Reading a nanobody's grip on Cmr5, one edit at a time

The surface this binder covers is mostly greasy. Helices present leucines, an alanine and a tyrosine, with a lysine and a methionine nearby, while the flexible start of the chain and a stretch near its end add backbone and polar groups. The target is Cmr5 from Pyrococcus furiosus, a small subunit of a type III-B CRISPR complex that cuts RNA. The binder is a nanobody, a single antibody domain that reaches its target mainly through three loops, CDR1, CDR2 and CDR3. Structures and binding outcomes alike are computed, not measured: a structure prediction model proposes each complex, and its scoring of the interface decides each call.

Target sequence: MEIDKGLAKFGDSLINFLYSLALTEFLGKPTGDRVPNASLAIALDLTGLSKNLRRVDKHAKGDYAEALIAKAWLMGLISEREAVEIIKKNLTPEVLDFSKKKEAIGRALAPLLVIISERLTSSQV
Starting nanobody: QVQLQESGGGLVQAGGSLRVSCAASGRSLDRFLAAWFRQAPGKEREFLAAMDIVGYLEYGDSVRGRFTISRDYAKNSVDLQLDGLRPEDTAVYYCAAARKFFFATSPEDYDYWGQGTQVTVSS

Here is the predicted structure of the unmutated complex.
């Protein structure tokens, strides 16, 4: 249905930065890339969160993931450095393979979404 | 740990509009799934609308297109705009919250409840 557009747009900028930084560190050289919206939808599906998003198309799932990342960061629940480390630990060379890239990026981002979702719903605050 | 207080109920003519508000205290609603339910005499609580922690919205079928849920983060409130009101919308309106991502339509899924505000729609 509807997602906070401002939060999703900010999250889009944020995840592209975090992913490019993780990729740069993974490869050992400056490398920029955009995260496909489909990769974010795959990552969300891998967490199980999307089960309850009735009749949500792939774009909306990707936007939801962007909104989660943005909210967690804005609330101080995850830092840029921690997010980059999580992504980097889960990167594989398949992110450079055109035919496998979409899924590989999704797999690398799923652990970040798991941690973020746990922190957003935690009662520790 | 979070306390919810509804307000804005009252008497309104059919076809009219009303805004009910749910103010939270004790904790920010930033991390809560928030929802509105209503209960008419002799009936079960009916799901009306929910907004999760990233703004994903869902509406009950009977109110889709007429009711609008929103949050005011500065006031720490969740509001429900009631448009096109009908006599059958007469009920006590309840605010509820839970620490969940997932949309939930059952009252059992919510941990925190307000005391309710009466909405009465006259012919």
């Amino acid at each position: 249905m509807e997602i906070d557009k401002g939060l999703a747009k900010f999250g889009d900028s944020l995840i592209n930065f975090l992913y490019s930084l993780a990729l740069t560190e993974f490869l050992g050289k400056p490398t920029g890339d955009r995260v496909p919206n489909a990769s974010l939808a795959i990552a969300l599906d891998l967490t199980g969160l999307s089960k309850n998003l009735r009749r949500v198309d792939k774009h909306a799932k990707g936007d939801y993931a962007e909104a989660l990342i943005a909210k967690a960061w804005l609330m101080g629940l995850i830092s840029e450095r921690e997010a980059v480390e999580i992504i980097k630990k889960n990167l594989t060379p398949e992110v450079l393979d055109f035919s496998k890239k979409k899924e590989a990026i999704g797999r690398a981002l799923a652990p970040l979404l798991v941690i973020i979702s746990e922190r957003l719903t935690s009662s520790q605050v | 740990q979070v306390q919810l207080q509804e307000s804005g109920g009252g008497l309104v003519q059919a076809g009219g509009s009303l805004r009910v508000s749910c103010a939270a205290s004790g904790r920010s609603l930033d991390r809560f799934l928030a929802a509105w339910f209503r209960q008419a005499p002799g009936k079960e609580r009916e799901f009306l609308a929910a907004m999760d922690i990233v703004g994903y919205l869902e509406y009950g079928d009977s109110v889709r297109g007429r009711f609008t849920i929103s949050r005011d983060y500065a006031k720490n409130s969740v509001d429900l705009q009631l448009d096109g009101l009908r006599p059958e919308d007469t009920a006590v309106y309840y605010c509820a919250a839970a620490r969940k991502f997932f949309f939930a339509t059952s009252p059992e899924d919510y941990d925190y409840w307000g005391q309710g505000t009466q909405v009465t729609v006259s012919s």

Residues are numbered sequentially along each chain, not by an antibody scheme. In the starting model, CDR1 lies near the target's Lys71 and Met75. CDR2 runs from the Tyr64 and Leu68 region to the chain start at Met1, Glu2 and Ile3. CDR3 reaches Leu49 and the stretch from Ser117 to Ser123. Each step tries one edit on the running best, which changes only when an edit improves on it.

What happens with isoleucine in place of Asp30, in the binder's CDR1?
Prediction: predicted binding is weaker, and the starting design stays the running best. Asp30 makes a hydrogen bond from its backbone to the target's Lys71. With isoleucine, the model settles on no reliable placement for this residue. A greasy side chain probably suits the neighborhood of a charged lysine poorly.

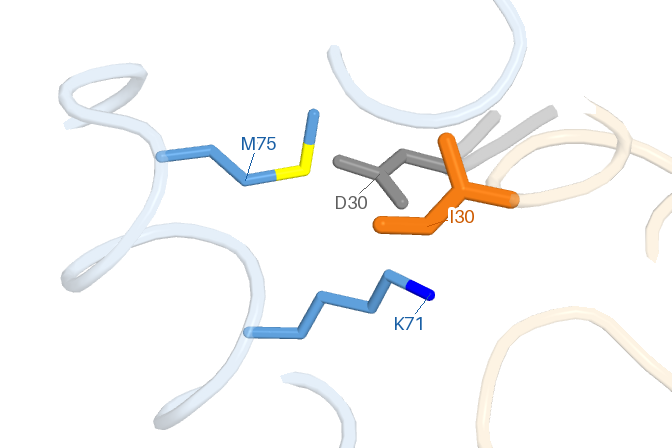
Asp30 to isoleucine, with the target's Lys71 and Met75; the old side chain is gray, the new one orange and the target's residues blue. Throughout, dashed lines are the polar contacts of just the one model drawn; the description keeps to bonds found in a majority of the models.

Next comes CDR2. Does leucine in place of Tyr56 help or hurt?
Prediction: the edited design is a better predicted binder and becomes the running best. Tyr56 lies against the target's Met1, Ile3, Leu53 and Tyr64; Leu56 keeps all of these but Leu53. Nearby, the binder's Val54 gains a backbone-to-backbone hydrogen bond with the target's Asp4, and the backbone of Phe102 gains one to Tyr64. A purely greasy side chain likely suits Met1 and Ile3.

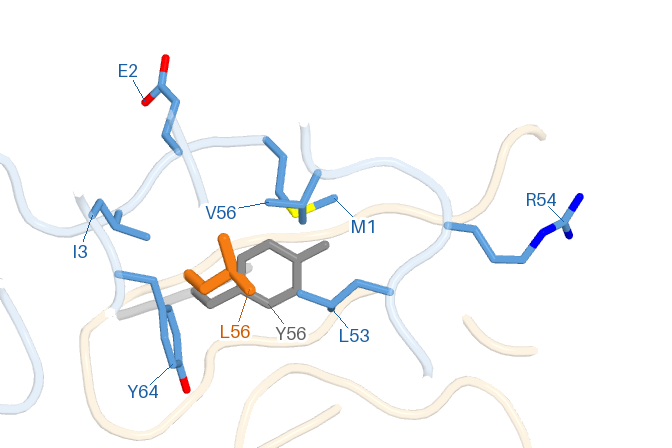
Tyr56 to leucine, with the target's Met1, Ile3, Leu53 and Tyr64.

Would a smaller greasy residue do as well, with valine in place of Leu56?
Prediction: no, predicted binding is weaker, and Leu56 stays. Valine touches the same three target residues, Met1, Ile3 and Tyr64, but being smaller it probably fills the space less well. Backbone hydrogen bonds from the binder's Asp30, Val54 and Phe102 also disappear, while Glu58 gains one to the backbone of Met1.

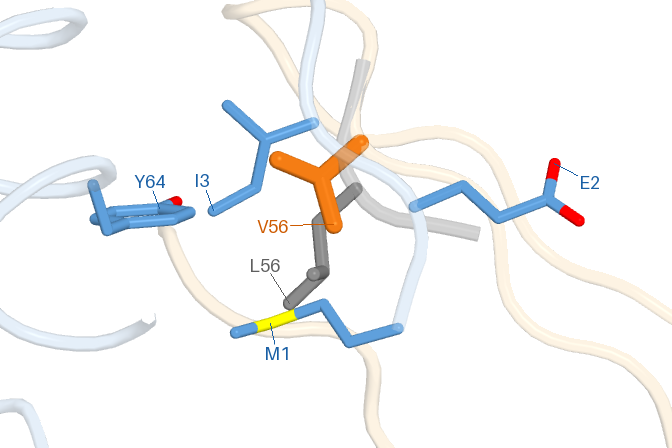
Leu56 to valine, with the target's Met1, Glu2, Ile3 and Tyr64.

Two positions along CDR2, what does isoleucine in place of Glu58 do?
Prediction: it makes a poorer predicted binder, so the running best is unchanged. Glu58 forms a salt bridge with the target's Arg55. Isoleucine rests on Met1 instead, and the hydrogen bonds from the backbones of Val54 and Phe102 are lost. Giving up a negative charge beside an arginine is a plausible cost.

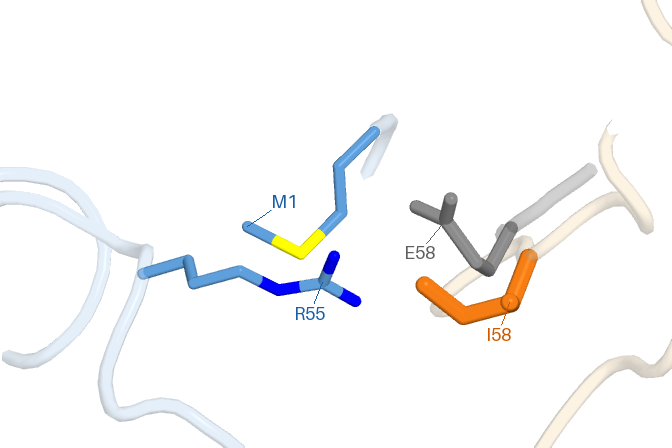
Glu58 to isoleucine, with the target's Met1 and Arg55.

And tyrosine in place of Glu58, which is larger and partly polar?
Prediction: predicted binding is again weaker, and Glu58 remains. Tyr58 finds no lasting contact on the target. Leu56 picks up contact with Glu2, but Val54 loses its hydrogen bond with Asp4. As with isoleucine, the missing charge partner for Arg55 is the likeliest reason.

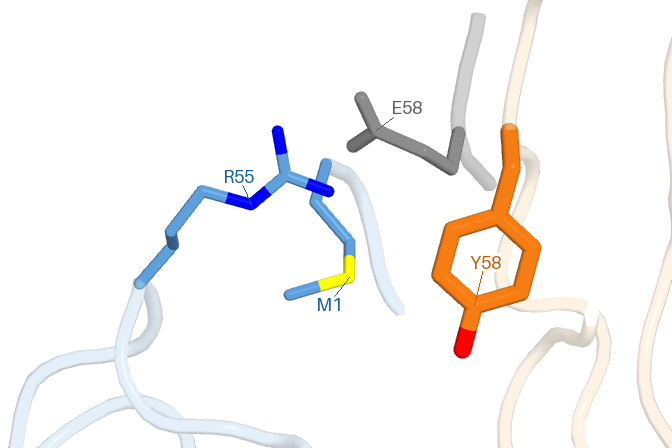
Glu58 to tyrosine, with the target's Met1 and Arg55.

Val54 sits mid-CDR2. Can it be enlarged, with leucine in place of Val54?
Prediction: predicted binding is much weaker, and the edit is dropped. Val54 nestles among the target's Leu7, Tyr64, Ala67, Leu68 and Lys71, and its backbone bonds with that of Asp4. Leucine is just as greasy, yet the model cannot place it with confidence, which suggests that the extra bulk does not fit.

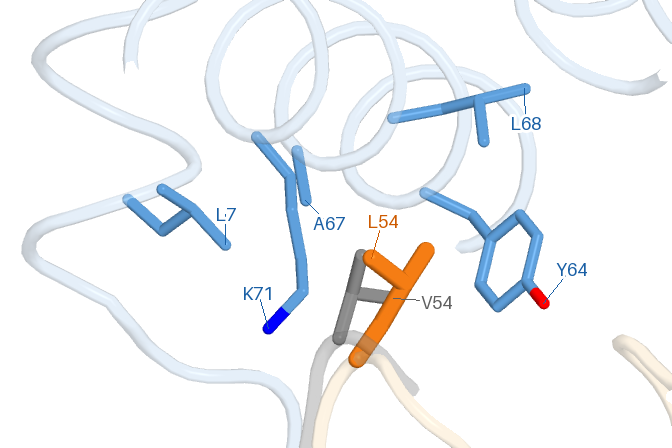
Val54 to leucine, with the target's Leu7, Tyr64, Ala67, Leu68 and Lys71.

In CDR3, what follows from leucine in place of Phe101?
Prediction: a better predicted binder, and the new running best. Phe101 touches the target's Leu49, Leu68, Ser117, Leu120 and Thr121. Leu101 keeps Leu68, Ser117 and Thr121 but gives up the other two. Since the edit mostly removes contacts, they do not explain the gain; the position simply appears to tolerate a smaller greasy side chain well.

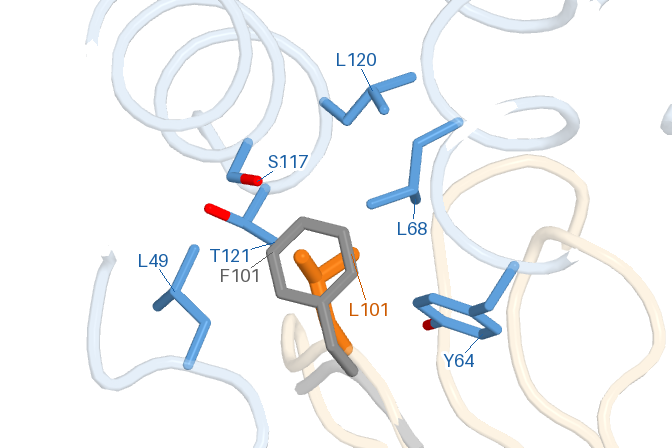
Phe101 to leucine, with the target's Leu49, Leu68, Ser117, Leu120 and Thr121.

Its neighbor is aromatic too. What about aspartate in place of Phe102?
Prediction: predicted binding is weaker, and Phe102 stays. Phe102 lies against the target's Leu49, Ser50, Leu53 and Tyr64, with a backbone hydrogen bond to Tyr64. Asp102 has only a glancing contact with Asn52, and the binder's Leu57 loses its hold on Glu2. A charged side chain is probably a poor match for the leucines here.

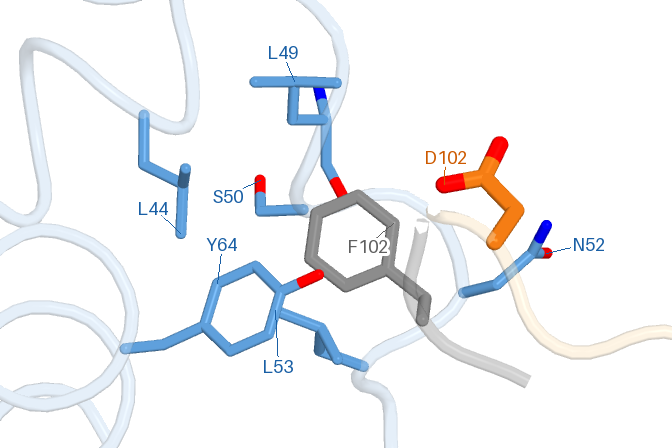
Phe102 to aspartate, with the target's Leu49, Ser50, Asn52, Leu53 and Tyr64.

Back in CDR1, could an aromatic work, with tyrosine in place of Asp30?
Prediction: this is a poorer predicted binder, and Asp30 is kept. The backbone hydrogen bond to Lys71 survives, and Tyr30 even lies against Lys71 and Met75. Elsewhere, Arg99 loses contact with Thr121 and Phe102 with Ser50. These small losses do not fully explain the result, though the aromatic bulk may sit awkwardly.

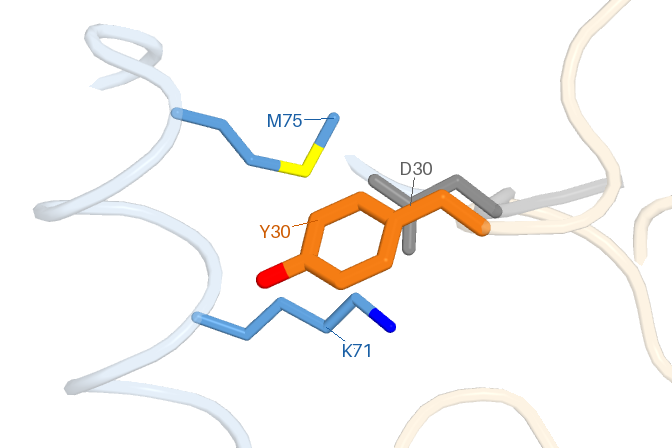
Asp30 to tyrosine, with the target's Lys71 and Met75.

Is a small, uncharged polar residue any better in CDR3, with serine in place of Phe102?
Prediction: predicted binding is weaker, and the running best stands. Ser102 does make a hydrogen bond and close contact with the target's Asn52, but everything Phe102 had on Leu49, Ser50, Leu53 and Tyr64 is gone. One polar contact seems not to repay the loss of a large greasy surface.

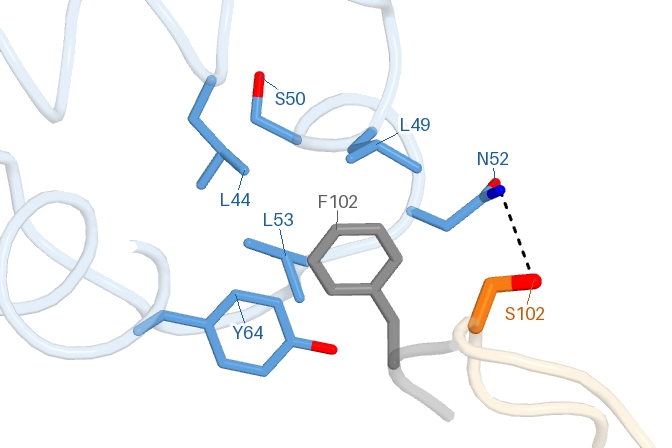
Phe102 to serine, with the target's Leu49, Ser50, Asn52, Leu53 and Tyr64.

How much does the side chain beside Asp30 matter, judging by glycine in place of Arg31?
Prediction: predicted binding is weaker, and Arg31 stays for now. Arg31 rests on the target's Met75, and its side chain hydrogen-bonds to the backbone of Arg119, Leu120, Ser122 and Val125. Glycine, with no side chain to offer, just grazes Met75 and Leu120. Leu101 gains contacts with Leu49 and Leu120, evidently not enough to compensate.

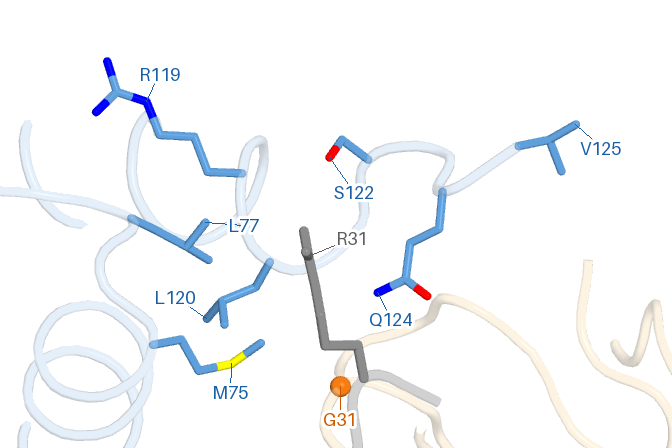
Arg31 to glycine, with the target's Met75, Arg119, Leu120, Ser122 and Val125.

What if position 30 stays polar but loses its charge, with glutamine in place of Asp30?
Prediction: predicted binding is about the same, so the edit is not carried forward. Gln30 no longer shows the backbone hydrogen bond to Lys71 and only skims Lys71 and Met75. Apparently a polar, uncharged side chain is acceptable here.

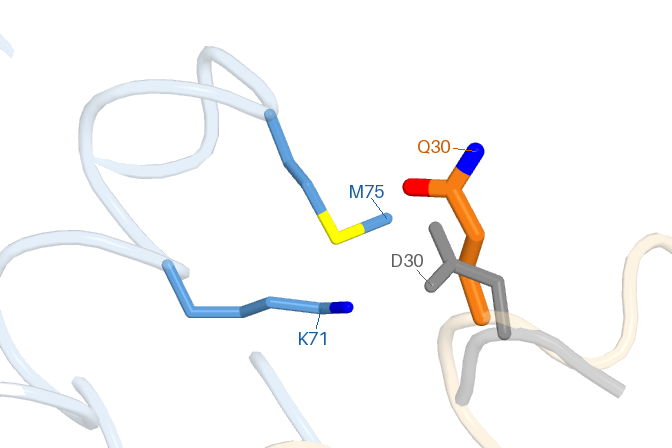
Asp30 to glutamine, with the target's Lys71 and Met75.

The target's Glu2 is negative. Does arginine in place of Leu57, in CDR2, exploit that?
Prediction: no, it is a poorer predicted binder, and Leu57 remains. Leu57 packs against Glu2 and shares a backbone-to-backbone hydrogen bond with it. Arg57 loses both, touching Met1 and Glu2 only lightly and forming no salt bridge. The opposite charges evidently do not make up for the lost packing.

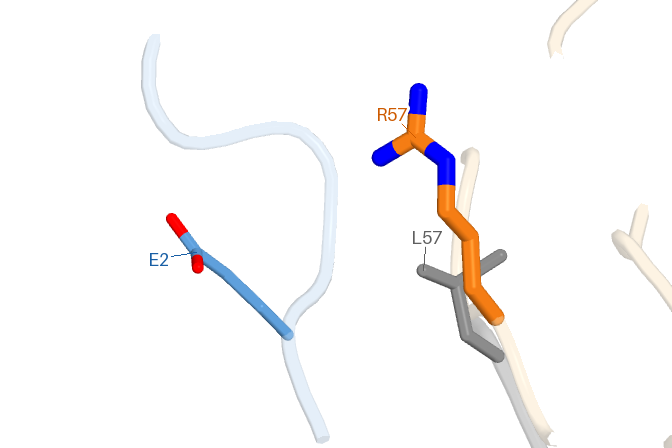
Leu57 to arginine, with the target's Glu2.

Can the middle of CDR2 take a polar residue, with glutamine in place of Val54?
Prediction: predicted binding falls sharply, and Val54 stays. The contacts with Leu7, Tyr64, Ala67, Leu68 and Lys71 give way to a placement the model does not trust. Glutamine is both longer and more polar than valine, and either trait could be unwelcome among these mostly greasy residues.

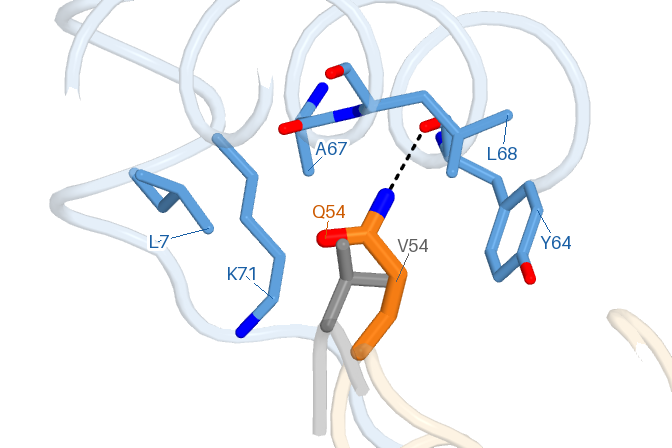
Val54 to glutamine, with the target's Leu7, Tyr64, Ala67, Leu68 and Lys71.

What does reversing a charge do, with glutamate in place of Arg31?
Prediction: predicted binding is stronger, and this is the new running best. Glu31 still rests on Met75 but drops all of Arg31's hydrogen bonds. The whole pose shifts: the binder's Arg99 now bonds to the backbone of Arg119 and Leu120, and Tyr73, in the framework, bonds to Asp4. Arg99 taking over partners from Arg31 may explain part of the gain, though the shift makes this uncertain.

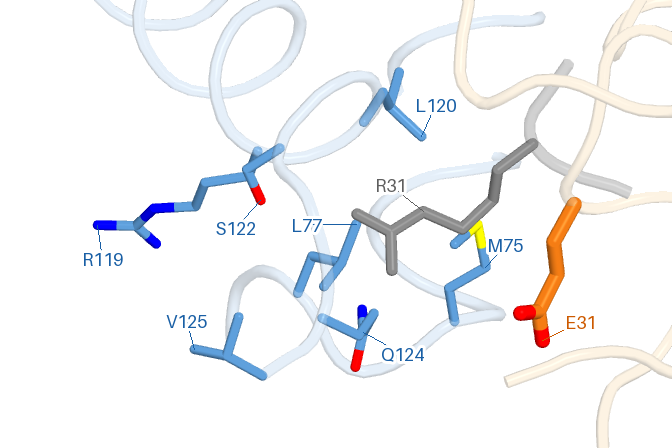
Arg31 to glutamate, with the target's Met75, Arg119, Leu120, Ser122 and Val125.

In this new pose, Asp30 also forms a salt bridge with Lys71. What does arginine in place of Asp30 do?
Prediction: a far poorer predicted binder, so Asp30 stays. The backbone hydrogen bond to Lys71 persists, but the salt bridge is gone, as are the bonds from Tyr73 to Asp4 and from Arg99 to Arg119. Asp52 regains contact with Tyr64, without rescuing the design. Two positive charges facing each other would likely repel.

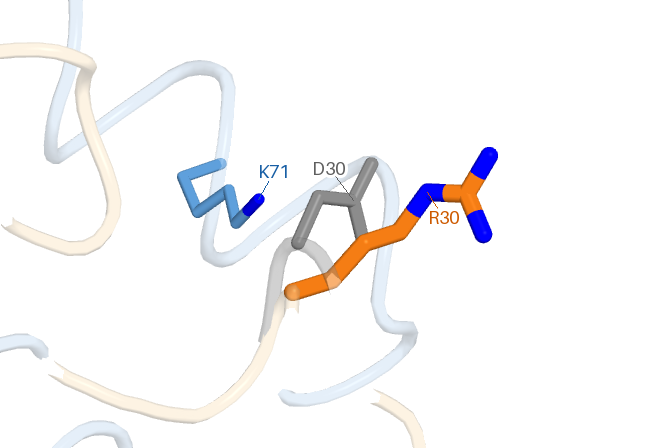
Asp30 to arginine, with the target's Lys71.

The overall best is therefore the design with Leu56, Leu101 and Glu31, a far better predicted binder than the start.

Final nanobody: QVQLQESGGGLVQAGGSLRVSCAASGRSLDEFLAAWFRQAPGKEREFLAAMDIVGLLEYGDSVRGRFTISRDYAKNSVDLQLDGLRPEDTAVYYCAAARKLFFATSPEDYDYWGQGTQVTVSS

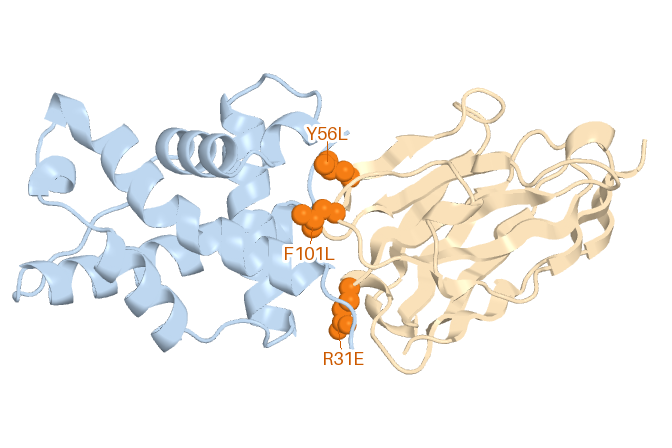
The whole final complex, with the target pale blue, the binder pale orange and the side chains that differ from the start shown as orange spheres.

What does this target want from a binder? The predictions favor a greasy center with well-placed polar groups around it. Position 54 needs a compact greasy residue: valine holds, while leucine and glutamine both fail badly. Position 56 favors leucine, over tyrosine and over the smaller valine, against Met1, Ile3 and Tyr64. Position 57 prefers leucine to arginine. In CDR3, position 102 wants its large aromatic rather than aspartate or serine, while position 101 does better with leucine than phenylalanine, for reasons the contacts leave open.

Around that center, charge matters. Near Lys71, position 30 favors aspartate, with glutamine about equal when tried before Glu31 arrived; avoid isoleucine, tyrosine and above all arginine. Position 31 favors glutamate over arginine, and arginine over glycine, but that gain came with a shifted pose. Glu58 is best kept, since both replacements weaken predicted binding, although its salt bridge with Arg55 is not among the final model's listed contacts. Arg99, never edited here, appears useful for holding the backbone of Arg119, Leu120 and Ser122.